Interviewer: The target is a BRO family protein from Clostridium: MKNNLLTKMTEFEGQKVEIIIEENVLFELYSTGMALGYIKKNNIGKIYPQKDRIDKIIKNAEITPCVHGVHTYLTEDMLYDFMLESRTEKCKKFIN

The starting minibinder has 63 residues: MSEEKKDEERRRRLEHLLRILKEMKDGFEAELNDPDPSPEDKETLERLIRFVEHMEDEIEEML

Co-folded model of the target and the binder:
Amino acid sequence: MKNNLLTKMTEFEGQKVEIIIEENVLFELYSTGMALGYIKKNNIGKIYPQKDRIDKIIKNAEITPCVHGVHTYLTEDMLYDFMLESRTEKCKKFIN
Amino acid sequence: MSEEKKDEERRRRLEHLLRILKEMKDGFEAELNDPDPSPEDKETLERLIRFVEHMEDEIEEML
């Protein structure tokens, strides 16, 4: 019955990334995207994820993230695919 | 399944992830060196490398 979740919060360049350790290591999708630079600011200077770009990367990489309640997570292999697609999105501007 | 076997499986997953992160870092570093990326692409690659290095440190602490 007890929760075997090990939750770790790390901070990369001012952005918090939530990591959950169970059978797989899970990375919260939108905090990870913000850590990779997919951010935007509102009029007050509050920082938000560029959700449209992050979701497009997920779709293009054909990733099906894990949904737990209101949060969305990437496994190890999904993180790998996400980061490769993120690099491609940023570096292959002329290909499309 | 025994607790020892579950701990070994988690350790193997963390070591596998660490191996993946190191391979990704090598690839990003190679792109920085040839051909010359645009300034925006360079900044993107450098951020990805820094993120990978940060996650390597975090994963190594979990081992």
């Amino acid at each position: 019955m007890k929760n075997n979740l090990l939750t770790k919060m790390t901070e990369f360049e001012g952005q918090k990334v939530e990591i959950i350790i169970e059978e797989n290591v899970l990375f919260e999708l939108y905090s990870t995207g913000m850590a990779l630079g997919y951010i935007k600011k509102n009029n007050i200077g509050k920082i938000y994820p560029q959700k449209d770009r992050i979701d497009k990367i997920i779709k293009n990489a054909e990733i099906t993230p894990c949904v737990h309640g209101v949060h969305t997570y990437l496994t190890e292999d999904m993180l790998y695919d996400f980061m490769l697609e993120s690099r491609t999105e940023k570096c292959k501007k002329f290909i499309n | 399944m025994s607790e020892e076997k579950k701990d070994e499986e988690r350790r193997r997953r963390l070591e596998h992830l660490l191996r993946i992160l190191k391979e990704m870092k090598d690839g990003f570093e190679a792109e920085l060196n040839d051909p010359d990326p645009s300034p925006e692409d360079k900044e993107t690659l450098e951020r990805l490398i820094r993120f990978v290095e940060h996650m390597e440190d975090e994963i190594e602490e979990m081992l």

What is the site like?

Designer: Two binder helices lie against target strands carrying F12, I21 and F27 and target helices carrying L36, Y80 and M83. Charged target residues include E13, E76 and R87. Every structure and outcome here is computed, and none is measured.

Interviewer: Taking the binder's mutations in turn, what does F51L do?

Designer: F51, on helix 2, sits against target F12, A35, L36 and M83. Leucine is predicted to be damaging. No reliable pose emerges; perhaps it underfills this hydrophobic patch.

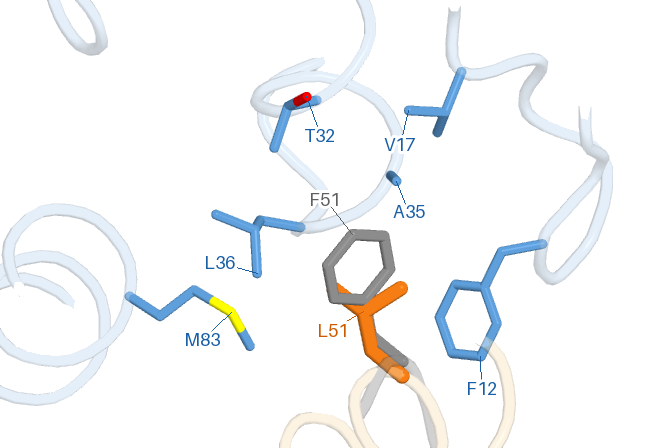
F51L near target F12, L36 and M83, with the old side chain gray, the new orange and target residues blue. Here and below, any dashes link polar atoms that lie close in one sampled model; the text follows the consensus of the predictions, so the two can differ.

Interviewer: And F51W?

Designer: Replacing the same ring with tryptophan also comes out behind in the prediction. Its placement is uncertain, but the space may suit phenylalanine's size and shape.

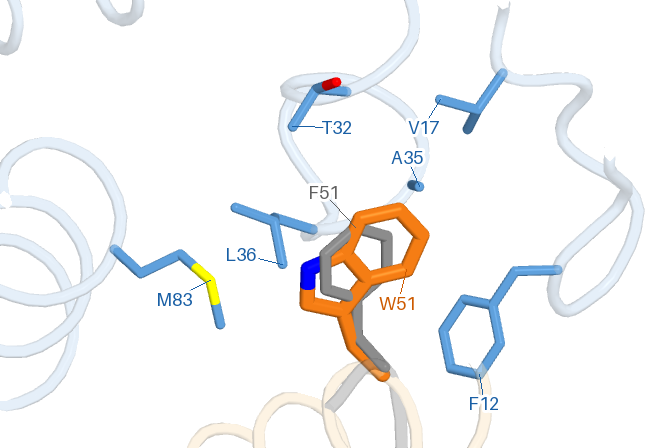
F51W near target F12, L36 and M83.

Interviewer: What about E31R/D41N/R47V/F51R?

Designer: Besides F51, this replaces E31 and R47, which pair with target R87 and E13, and D41, which grazes target K90 and C91. It is a predicted loss, with no dependable pose to single out a cause.

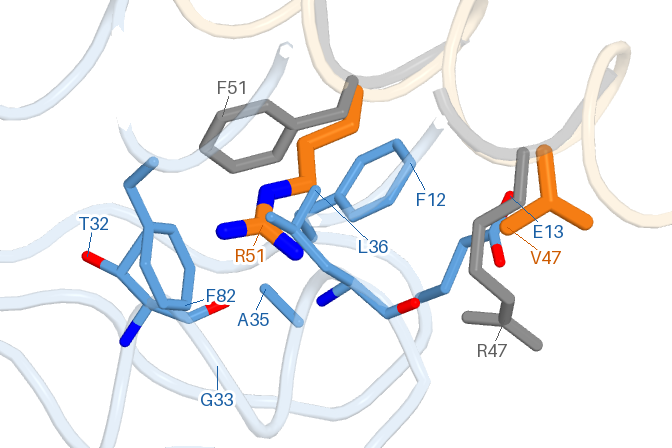
F51R/R47V laid onto the earlier pose, near target F12, E13 and L36.

Interviewer: R13N?

Designer: R13, on helix 1, hydrogen-bonds to target N24 and the E23 backbone. The mutation is predicted to be tolerated, probably because asparagine keeps both bonds. The starting sequence remains the working design.

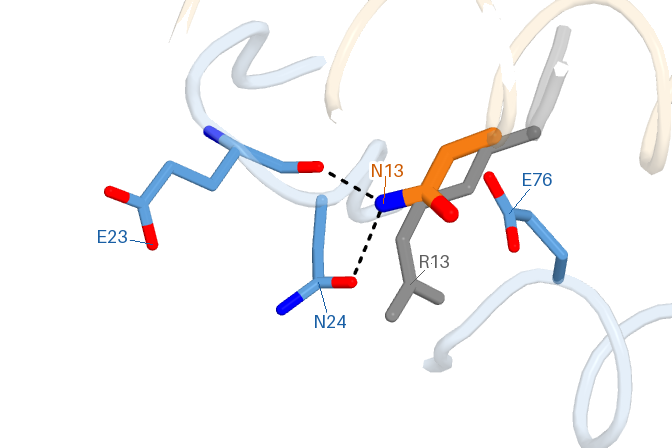
R13N beside target E23 and N24.

Interviewer: R47F?

Designer: R47 forms a salt bridge with target E13, bonds to the A35 backbone and touches L36. Phenylalanine brings a large predicted gain and enters the working design. Its ring meets target F12, L36 and K90, suggesting that covering nonpolar surface outweighs the salt bridge.

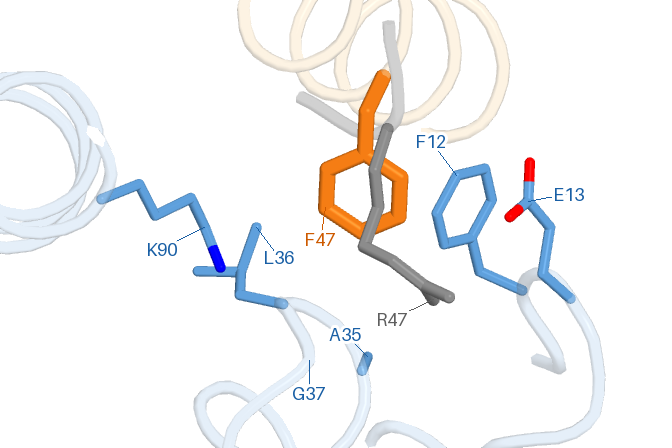
R47F among target F12, E13, L36 and K90.

Interviewer: How does R10S/L45M/H54F/M55A fare?

Designer: R10 touches target I21, and L45 target R87. H54 hydrogen-bonds to target T10 and E11, while M55 covers target T10, I19 and F27. This design comes out far behind in the prediction. M45 and F54 still make contact, but S10 and A55 disengage. Lost packing and lost histidine bonds could both contribute.

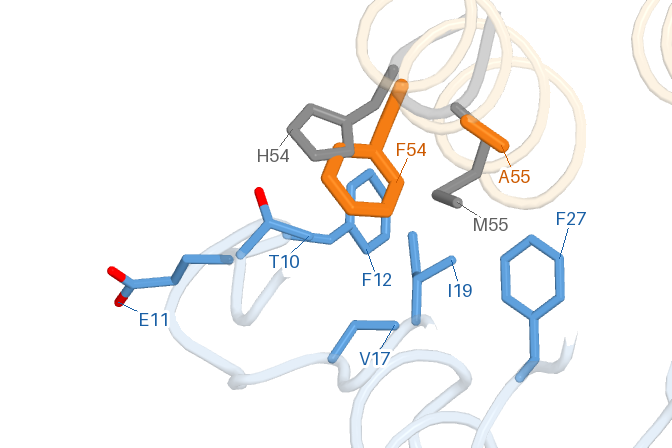
H54F/M55A against target T10, E11, F12 and F27.

Interviewer: V52Q?

Designer: V52 only brushes target M83. Glutamine is expected to reduce affinity. It lies more fully against M83, possibly at the cost of burying a polar amide, and binder E31 loses its packing against target R87.

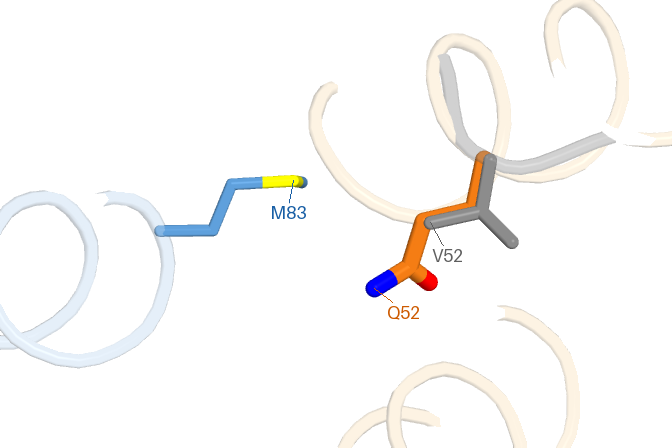
V52Q beside target M83.

Interviewer: What about K6E/I20A/F47K/H54F?

Designer: K6 bonds to target N4, I20 rests on target E76 and Y80, and F47 and H54 both touch target F12. The predicted loss is large. The binder shifts, E6 loses contact and K47 pairs with target E13, but this design cannot separate the mutations' effects.

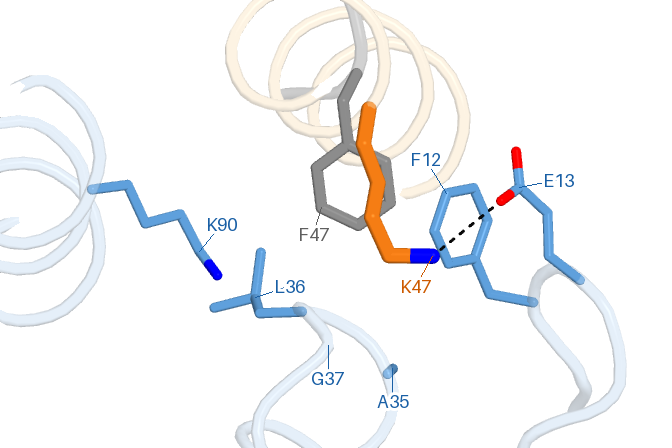
F47K, from the combined design, near target F12, E13 and L36.

Interviewer: And F47K alone?

Designer: Removing the ring from target F12, L36 and K90 is predicted to be severely damaging by itself. Lysine reaches E13 and L36 much as arginine did, supporting the idea that this spot prefers hydrophobic coverage to charge pairing.

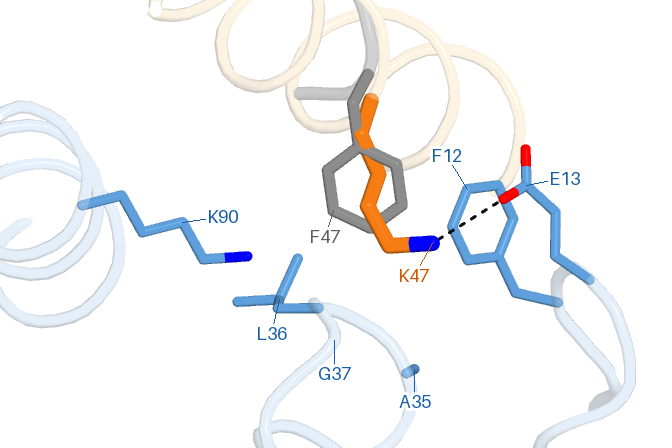
F47K near target F12, E13, L36 and K90.

Interviewer: T44I?

Designer: T44 lies against target R87, K90 and C91. The prediction is essentially unchanged, so the working design keeps threonine. Isoleucine picks up target F94 but leaves R87, plausibly an even trade.

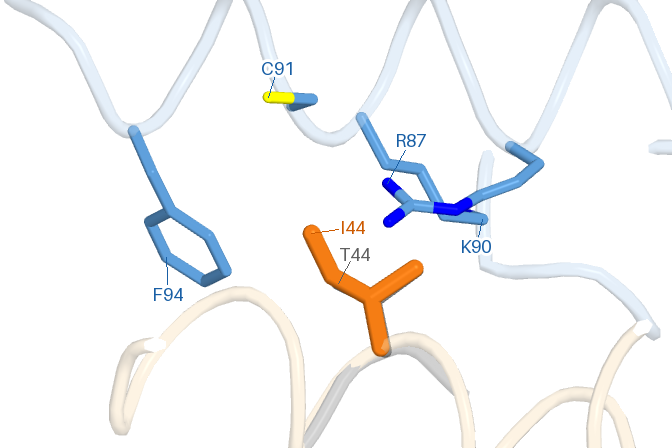
T44I among target R87, K90, C91 and F94.

Interviewer: L17E/M24Q/E31G/V52W?

Designer: L17 contacts target V25, F27 and E76, and M24 target Y80 and M83. E31 pairs with target R87, and V52 skims target M83. Together the mutations are expected to reduce affinity sharply. The pose is unresolved; polar groups on nonpolar surface, a missing salt bridge or crowding might be responsible.

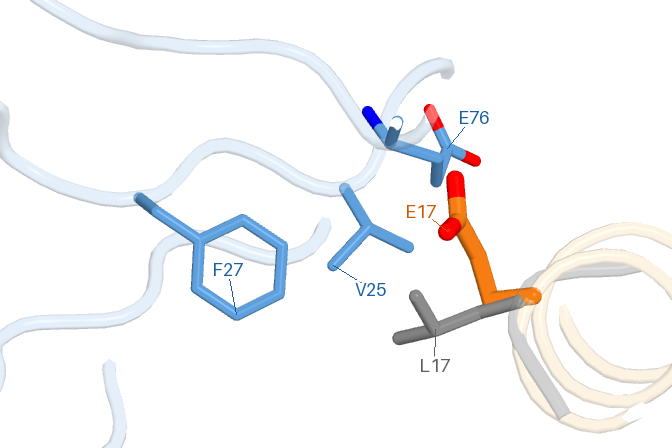
L17E laid onto the earlier pose, near target V25, F27 and E76.

Interviewer: L14F/M24L/F51G/E58N?

Designer: L14 grazes target I21 and V25, M24 and F51 share target M83, and E58 touches target T10. This is another large predicted loss, without a trustworthy pose. Removing the F51 ring is a likely contributor, given the single mutations there.

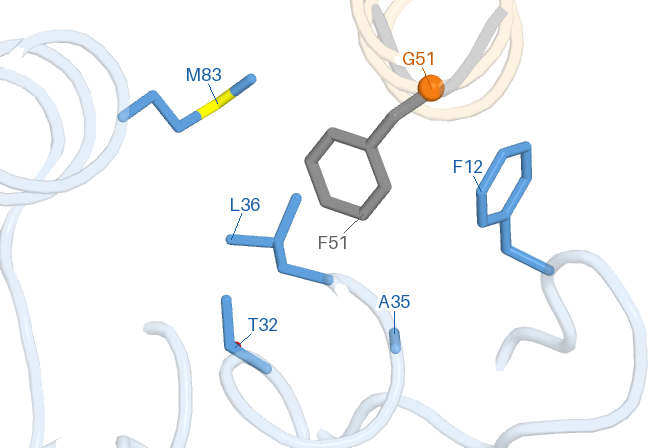
F51G laid onto the earlier pose, near target F12, L36 and M83.

Interviewer: What happens with L17M/R50E/F51Q/M62I?

Designer: Along with L17 and F51, this replaces R50, which pairs with target E13, and M62, which touches target K8 and I21. It is predicted to be damaging. The binder docks differently, with M17 on target L79, Y80 and M83, and I62 on target V25 and E76. Losing the ring and putting an acid near E13 may disfavor the earlier arrangement.

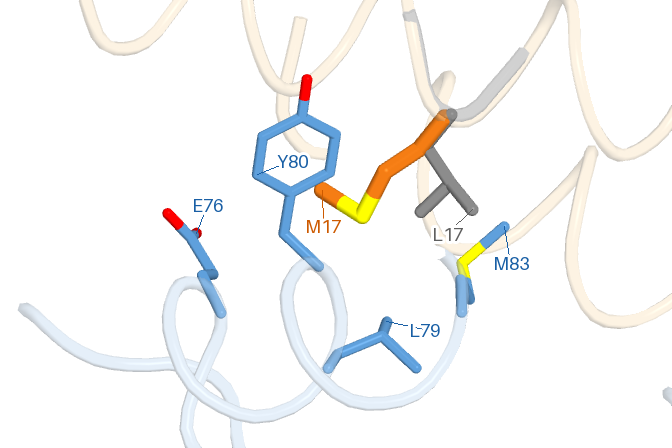
L17M near target L79, Y80 and M83, with the old binder laid onto the new pose.

Interviewer: E58L?

Designer: E58 rests on target T10. Leucine comes out about level in the prediction and is not kept. It touches target K8 and T10, so the charge seems dispensable here.

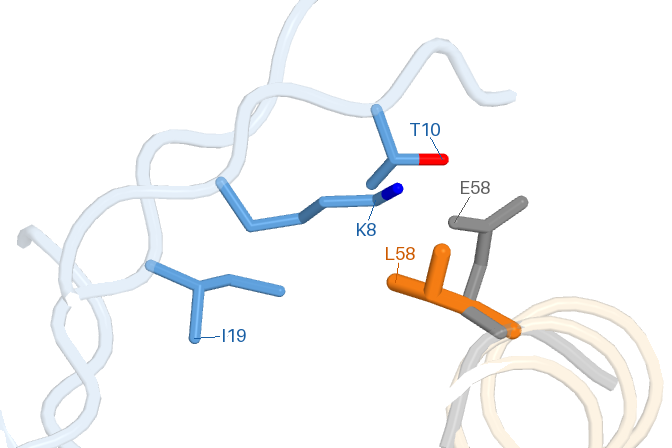
E58L beside target K8 and T10.

Interviewer: R13G/L17G/T44I/V52L?

Designer: R13 contacts target E23 and N24, and L17 target V25, F27 and E76. T44 sits by target K90, and V52 at the edge of target M83. The combination is predicted to be advantageous and becomes the working design. I44 spans target R87, K90, C91 and F94, and L52 settles against M83. The glycines make little contact, but binder L14 and L21 now reach target I21 and F27. Glycine usually destabilizes helices, so repacking may compensate, though no single mutation can take the credit.

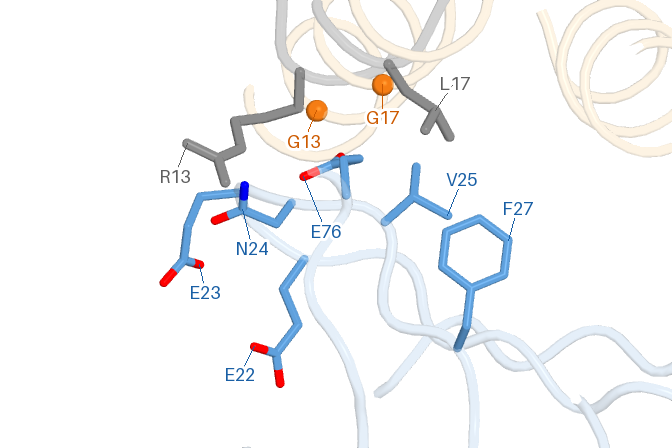
R13G/L17G facing target E23, V25, F27 and E76.

Interviewer: A30R?

Designer: A30 has no lasting contact with the target. Arginine is predicted to be tolerated, presumably because it makes none either. It is not carried forward.

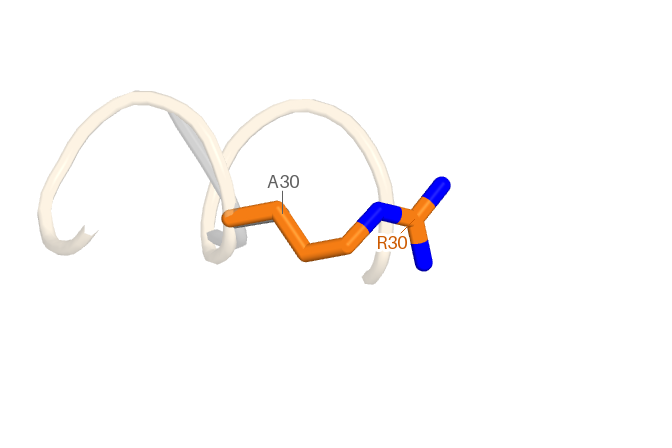
A30R, with no target residue close enough to draw.

Interviewer: R10L/G13I/I20A?

Designer: R10 now touches target L6, G13 skims the target's E23 loop, and I20 meets target E76. This design is expected to enhance affinity and is kept. L10 covers target L6 and I21, I13 meets target I21, E23 and N24, and A20 retains E76. Added hydrophobic packing around I21 may explain it, though the mutations are not separated.

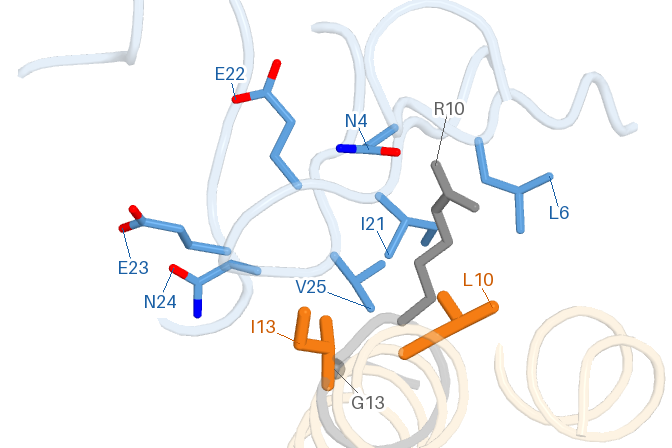
G13I/R10L near target L6, I21, E23 and N24.

Interviewer: Which design is best overall?

Designer: The one carrying R10L/R13I/L17G/I20A/T44I/R47F/V52L, which comes out far ahead of the start in the prediction, with a confidently modelled interface: MSEEKKDEELRRILEHGLRALKEMKDGFEAELNDPDPSPEDKEILEFLIRFLEHMEDEIEEML

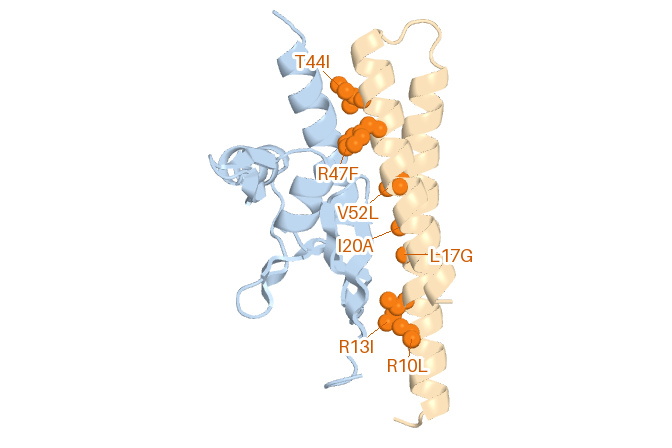
The final complex, with the target pale blue, the binder pale orange and side chains that differ from the start as orange spheres.

Interviewer: What does this target want from a binder?

Designer: The predictions most clearly favor phenylalanines at binder positions 47 and 51, both on target F12 and L36, with F51 also reaching M83. Around them, binder M24, F28 and L48 cover the target helix bearing Y80 and M83, while H54 and M55 meet the strands. Binder E31 and D41 pair with target R87, and R50 with target E13. Aliphatic side chains at binder positions 10, 13, 44 and 52 are favored too, though only as parts of combinations.

The predictions argue against a positive charge at 47, glutamine at 52, and either shrinking or enlarging F51.